Mutating a nanobody against a winged helix DNA-binding protein

The target was a winged helix DNA-binding protein from Erythrobacteraceae, possibly a single domain of a longer chain. The site lay on its C-terminal strands and the neighboring loops and helices. The binder was a nanobody, numbered sequentially along its chain. All structures and binding effects here were model predictions, and experiments might show otherwise.

Target sequence: MNASMVPDLPADREALLATARAIYRNRRLRDDLFGADGTFGEPAWDLLLDLYRASHDRKQVSVTAACAASAVPVTTALRWLGQLERQGLVVRLADPTDRRRMLVSLTPRAIELMETYLAQVVGMREL

Starting nanobody: QVQLQESGGGLVQAGGSLRLSCAASGNISNILATGWYRQAPGKERELVAGIFWNGVEVYADSVKGRFTISRDNAKNTVYLQMNSLKPEDTAVYYCAVKAPSYGGDPDQYPYWGQGTQVTVSS

Co-folded model of the target and the binder:
């Protein structure tokens, strides 16, 4: 698309290809670590990423806030959170200030898996 | 599998204190969260205090500053220290434990104790 507006990139083209291969490999690693067989969708991944950020920032996260971080309807996000809880990747407690709401946190297993993935991604960028 | 034993309830005068205990036994590993719930006659069961595996504590507004949840991982026990008790705190108190389904039955998640009565007289 921008080839006519940038300098010649033969060496850069090999770097672009290597980057595409790394992205592909990282997606397969994600699928392997989180048990997806192609049904682990981007909404579940977005939820895990947001919860990982929140755990690092030591913030309390409601289920409503976690659902808003995804790019899908709230009912779809609630279904994914239920599946993640059954997989032992999140844990939820009732919100004691509002009985109709839940609080959510990553589990230790989810943090271990996320950090395994993220460390691999960081390692691929260290060239 | 997982068995919970609540203790520490009883009769106390308003302004008094009680300490509830929830001891967990059985095939327990990686407790993810524990909650103390209460149910007064004619009312719905409500969470009054909870603690996540990472130490985050949550409290109902009605008990903040009076109740403190804590845990002793060596004993697999969670406590609820209840100070400045009021007649409105009278209820059956239950602990509930969320643990991974490792070797567990999904229908038993969360695990519930049998309850302990707390009665606060005026």
């Amino acid at each position: 698309m921008n080839a006519s507006m940038v300098p010649d990139l033969p060496a850069d083209r090999e770097a672009l290809l290597a980057t595409a291969r790394a992205i592909y490999r990282n997606r397969r690693l994600r699928d392997d670590l989180f048990g997806a067989d192609g049904t682990f969708g981007e909404p579940a991944w977005d939820l895990l990423l947001d919860l990982y950020r929140a755990s690092h920032d030591r913030k309390q996260v409601s289920v409503t806030a976690a659902c808003a971080a995804s790019a899908v309807p709230v009912t779809t996000a609630l279904r994914w959170l239920g599946q993640l809880e059954r997989q032992g990747l999140v844990v939820r407690l009732a919100d004691p200030t509002d009985r109709r709401r839940m609080l959510v946190s990553l589990t230790p297993r989810a943090i271990e898996l996320m950090e395994t993935y993220l460390a691999q991604v960081v390692g691929m960028r260290e060239l | 599998q997982v068995q919970l034993q609540e203790s520490g309830g009883g009769l106390v005068q308003a302004g008094g204190s009680l300490r509830l205990s929830c001891a967990a036994s059985g095939n327990i590993s990686n407790i993810l969260a524990t909650g103390w719930y209460r149910q007064a006659p004619g009312k719905e069961r409500e969470l009054v205090a909870g603690i996540f595996w990472n130490g985050v504590e949550v409290y109902a507004d009605s008990v903040k500053g009076r109740f403190t949840i804590s845990r002793d991982n060596a004993k697999n026990t969670v406590y609820l220290q209840m100070n400045s008790l009021k007649p409105e705190d009278t209820a059956v108190y239950y602990c509930a434990v969320k643990a991974p389904s490792y070797g567990g039955d999904p229908d038993q998640y969360p695990y519930w104790g049998q309850g302990t009565q707390v009665t606060v007289s005026s």

At the start, binder Leu32, Ala33 and Phe52 covered a patch around target Val91 and Leu93. Binder Trp53 hydrogen-bonded to the backbone of target Leu106, framework Leu47 and Ala60 met target Pro96, and CDR3 reached target Glu85. This design was the first lead, and mutations always refer to the binder.

Design 1 combined F52N, Y59V, S101L and Y109H. Phe52 had rested on target Val91, Leu93, Leu103 and Ser105, and Tyr109 had hydrogen-bonded to target Glu85. Tyr59 had only grazed the target, and Ser101 had no lasting contact. The mutations were expected to lower affinity sharply. No reliable complex emerged, possibly because a small polar asparagine could not cover the hydrophobic patch.

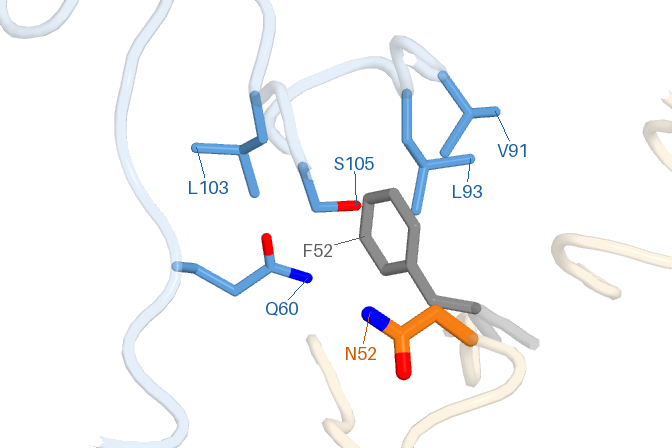
F52N near target Val91, Leu93 and Leu103, with the old side chain gray, the new one orange and target residues blue. Each close-up shows one of several predicted models, with close polar atoms joined by dashes; the text counts only contacts that most of the models share.

Design 2 carried L32F, I51R, F52Y and S101T. Leu32 had lain against target Val91 and Thr107, next to Phe52 on the strands, while Ile51 and Ser101 contributed little contact. This binder was predicted to attach far less firmly, and its placement was uncertain. Larger side chains at 32 and 52 may have crowded the patch, or the charge at 51 may have disturbed CDR2.

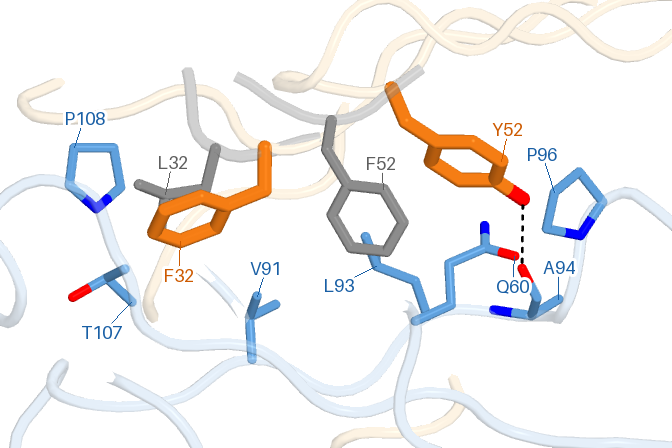
F52Y and L32F with target Val91, Leu93 and Thr107.

Design 3 introduced L32I, I51V, N54Y and Y109F. Leu32 had touched target Val91 and Thr107, Ile51 and Asn54 had skimmed target Leu93 and Ser105 respectively, and Tyr109 had bonded to target Glu85. The variant was modelled as a much weaker binder, without a dependable pose. Isoleucine branches closer to the backbone than leucine and may have fitted poorly, although the bulky Tyr54 was another suspect.

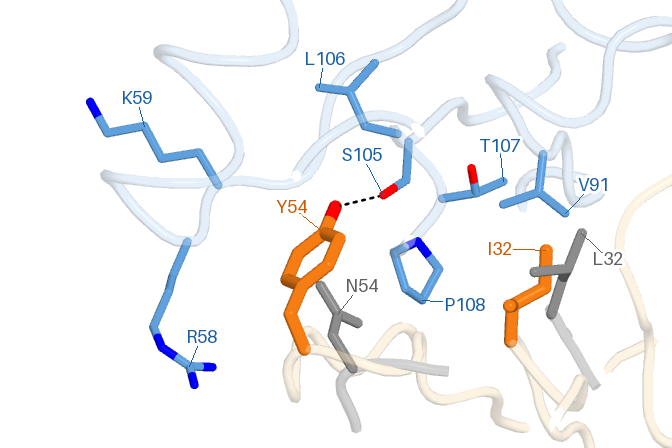
L32I and N54Y with target Val91, Ser105 and Thr107.

Design 4 made only P106Y, at a CDR3 proline with no persistent target contact. Relative to the current lead, the predicted interaction was about as strong. Tyr106 met target Gln87 and hydrogen-bonded to target Arg109, and binder Gln108 reached target Val90 and Val91. Binder Tyr109 lost its bond to Glu85, so gains and losses may have cancelled. The mutation was not kept.

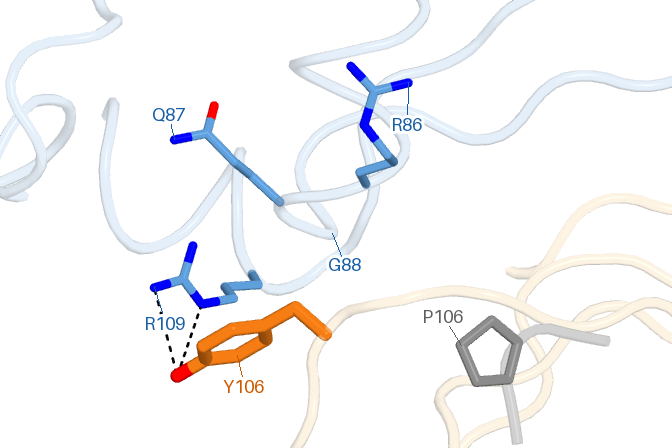
P106Y near target Gln87 and Arg109, with the old binder laid onto the new pose.

Design 5 combined N30R, E57T, V58A and K98T. Asn30 and Glu57 had made no regular contact, and Val58 had touched target Pro96 and Leu103. Lys98 had formed a salt bridge with target Glu85, leaned on Val91 and bonded to the Arg92 backbone. The set was expected to raise affinity, and all four mutations entered the current lead. The pose shifted: Ala58 met target Gln60 and Leu103, binder Leu32 gained target Pro108, Phe52 gained target Val104, and Asn54 made a backbone hydrogen bond with target Arg58. Arg30 stayed free, Thr57 and Thr98 touched only lightly, and both the salt bridge and the Tyr109 bond disappeared. Shorter side chains may have let the binder settle better, but no mutation was tested alone.

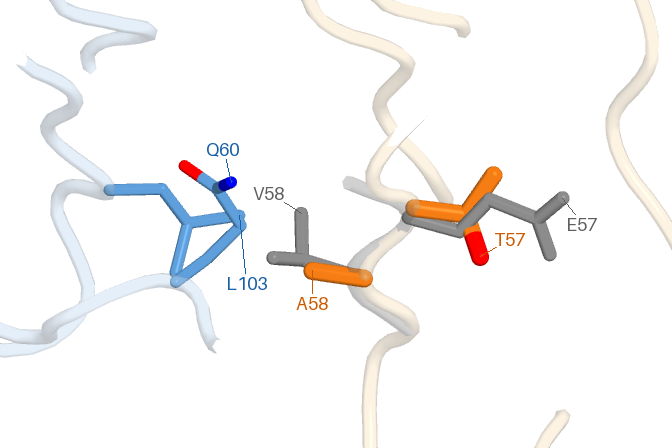
V58A and E57T near target Gln60 and Leu103, with the old binder laid onto the new pose.

Design 6 carried T34G, N54R, G55W and A58L. Thr34 had brushed target Leu93, Asn54 and Gly55 had sat by target Arg58, and Ala58 had met target Gln60 and Leu103. The binder was predicted to hold far less firmly, with no trustworthy pose. Added bulk in CDR2 may have obstructed the fit, and the new arginine may have been repelled by target Arg58.

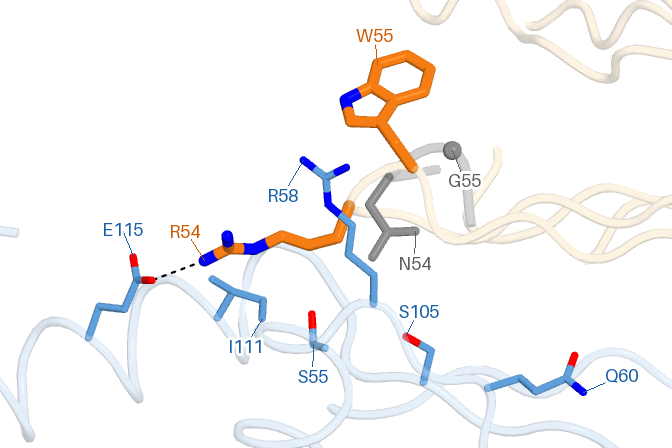
N54R and G55W with target Arg58, Gln60 and Ser105.

Design 7 introduced A33V, F52Q, G55S and Y102S. Ala33 and Phe52 had shared target Leu93, with Phe52 spreading across both strands. Gly55 had grazed target Arg58, and Tyr102 had covered target Gly88. The variant was computed to be much the weaker binder, and no convincing complex formed. Glutamine probably made a poor substitute for a flat hydrophobic ring, though the other mutations could have contributed.

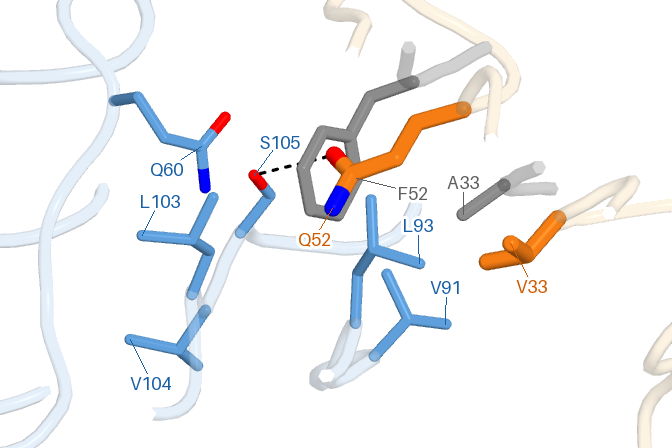
F52Q and A33V with target Val91, Leu93 and Leu103.

Design 8 combined L32A, A33V, G35D and P100S. Leu32 and Pro100 had both contacted target Val91 and Thr107, while Ala33 and, more faintly, Gly35 had met target Leu93. The predicted interaction became far weaker, and the pose was unresolved. The set plausibly stripped nonpolar cover from Val91 while putting a charge near Leu93.

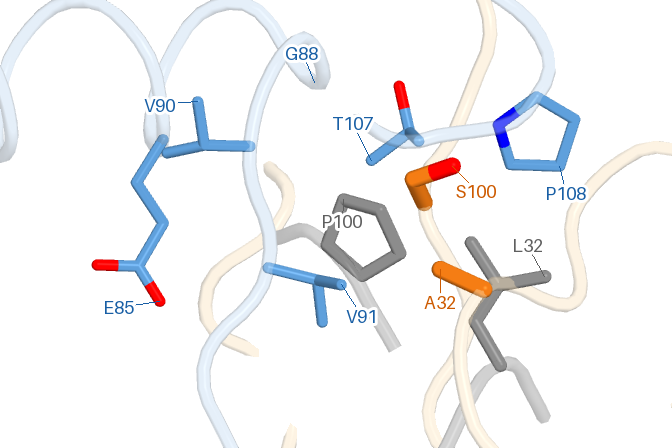
L32A and P100S with target Gly88, Val91 and Thr107.

Design 9 carried T34F, F52H, W53P and V56D. Thr34 had skimmed target Leu93, and Phe52 had covered the strands. Trp53 had bonded to the target Leu106 backbone and rested on Thr107, Pro108 and Ile111, and Val56 had lain along target Arg58 to Gln60. These mutations were expected to lower affinity greatly. The binder could not be placed with confidence, perhaps because it had lost both large hydrophobic side chains of CDR2.

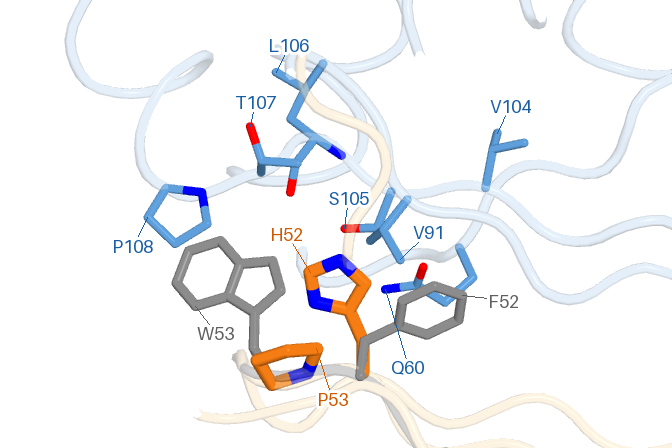
F52H and W53P near target Val91, Leu106 and Pro108, with the variant laid onto the earlier design's pose.

Design 10 made only T57S, where the threonine had just reached target Gln60. The binder was predicted to attach more firmly and became the current lead. Ser57 touched Gln60 just as lightly, while distant binder Ser101 gained contact and a backbone hydrogen bond with target Glu85. Local contacts did not explain the gain from removing one methyl group.

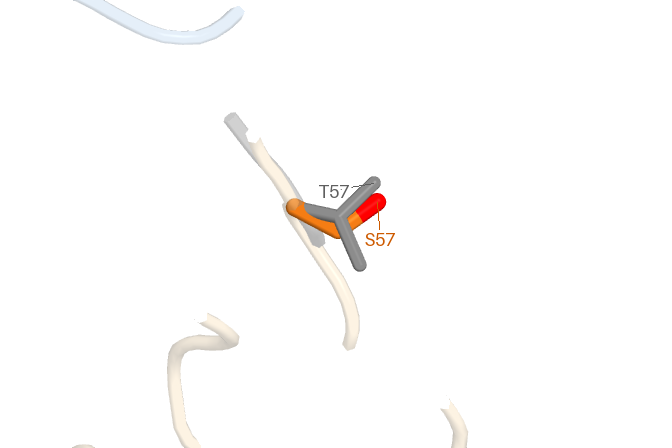
T57S, with no target residue close enough to be drawn.

Design 11 made only P100Y, replacing a proline that had sat on target Gly88, Val90 and Val91. The variant was modelled as neither stronger nor weaker and was set aside. Tyr100 hydrogen-bonded to target Thr107 and the Gly88 backbone, and touched Arg109. Binder Ser101 lost target Glu85 and Ala33 lost target Leu93, which may have offset the new bonds.

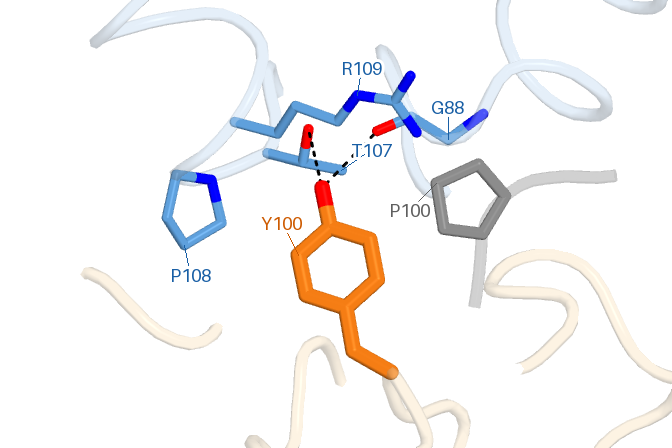
P100Y near target Gly88, Thr107 and Arg109, with the old binder laid onto the new pose.

Design 12 combined F52L, P100Y, S101G and Y102R. Phe52 had spanned the strands, Pro100 had sat by target Val91, Ser101 had bonded to target Glu85, and Tyr102 had covered target Gln87 and Gly88. Relative to the current lead, the predicted interaction was far weaker. Tyr100 made the same bonds as before, but Leu52 retained only target Leu93, and Gly101 and Arg102 made no stable contact. Since P100Y alone had been neutral, lost coverage at 52, and perhaps at 102, was the likelier cause.

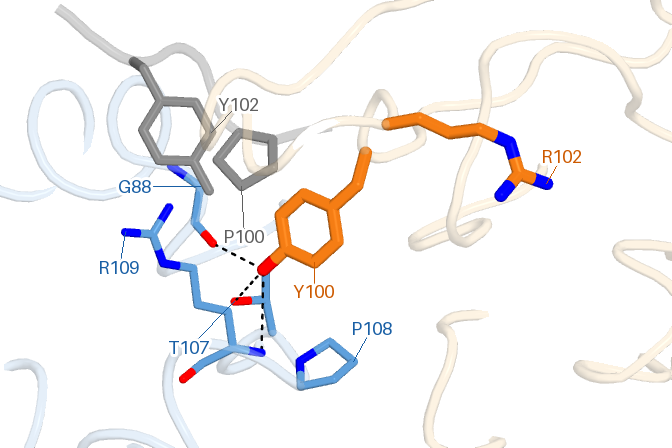
P100Y and Y102R near target Gly88, Thr107 and Arg109, with the old binder laid onto the new pose.

Design 13 carried P100Y, S101N, P106Y and Q108L. Pro100 had touched target Gly88, Val90 and Val91, Ser101 had bonded to target Glu85, and Pro106 and Gln108 had no consistent partners. The set was expected to raise affinity and was adopted whole as the current lead. Tyr100 bonded to target Thr107 and the backbones of Gly88 and Arg109, Tyr106 leaned on Arg109, and Leu108 covered Gly88 and Val91. Asn101 stayed free, and binder Tyr102 left Gly88. Leucine may have replaced the nonpolar cover that Pro100 had supplied, letting the tyrosines pay off, but its effect was not isolated.

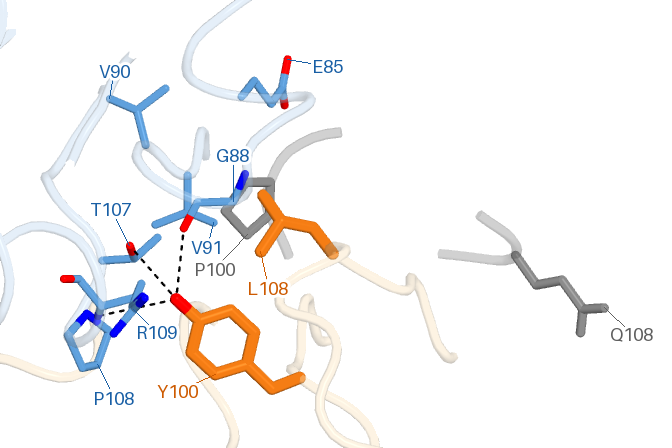
P100Y and Q108L near target Gly88, Val91, Thr107 and Arg109, with the old binder laid onto the new pose.

Design 14 made only A58Q, at an alanine that by then rested on target Pro96. The binder was predicted to attach about as firmly, so the current lead stood. Gln58 kept Pro96 and hydrogen-bonded to target Gln60, and binder Ala33 regained target Leu93. A bond between flexible glutamines may have offered little over bonding to water.

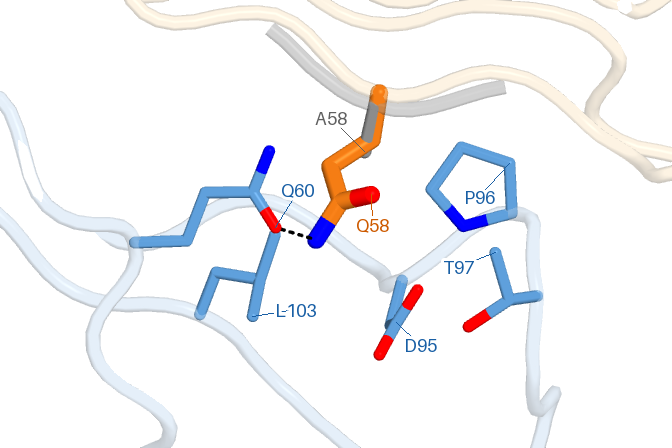
A58Q with target Gln60 and Pro96.

Design 15 introduced T34L, Y100R, Y106F and L108E. Thr34 had grazed target Leu93, Tyr100 had bonded to target Gly88, Thr107 and Arg109, Tyr106 had met Arg109, and Leu108 had covered Gly88 and Val91. The variant was computed to be the weaker binder and was dropped. Leu34 remained marginal, Arg100 only brushed Gly88, Glu108 made no lasting contact, and Phe106 moved to target Glu85, Gly88 and Val91. Losing the Tyr100 bonds and the leucine's cover probably outweighed those new contacts.

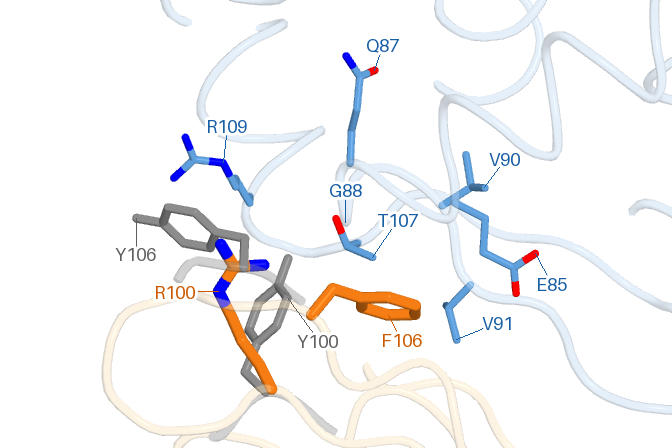
Y100R and Y106F with target Glu85, Gly88, Thr107 and Arg109.

Design 13 was the best overall, with a confidently modelled interface and far stronger predicted binding than the start. It carried N30R, E57S, V58A, K98T, P100Y, S101N, P106Y and Q108L.

Final nanobody: QVQLQESGGGLVQAGGSLRLSCAASGNISRILATGWYRQAPGKERELVAGIFWNGVSAYADSVKGRFTISRDNAKNTVYLQMNSLKPEDTAVYYCAVTAYNYGGDYDLYPYWGQGTQVTVSS

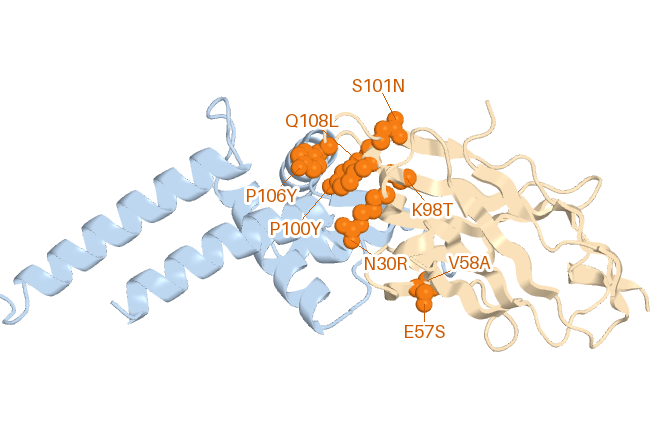
The final complex, with the target pale blue, the binder pale orange and side chains that differ from the start as orange spheres.

The predictions favored hydrophobic cover of the target's strands, with binder Phe52 across Val91, Leu93 and Leu103, Leu32 on Val91 and Pro108, and Trp53 beside Pro108 and Ile111. Every replacement at these binder positions fared far worse, though always alongside other mutations. Binder Val56 lay along target Arg58 to Gln60, and Leu47 and Ala60 supported target Pro96. Serine was favored over threonine at binder 57, while 58 accepted alanine or glutamine. In CDR3, the favored combination paired tyrosines at 100 and 106, facing target Arg109, with a nonpolar Leu108 over target Val91.

The predictions disfavored sets that put bulk at binder 54 and 55 or charges at 100 and 108. Bonds to target Glu85 appeared dispensable, and an added hydrogen bond did not by itself mean stronger predicted binding.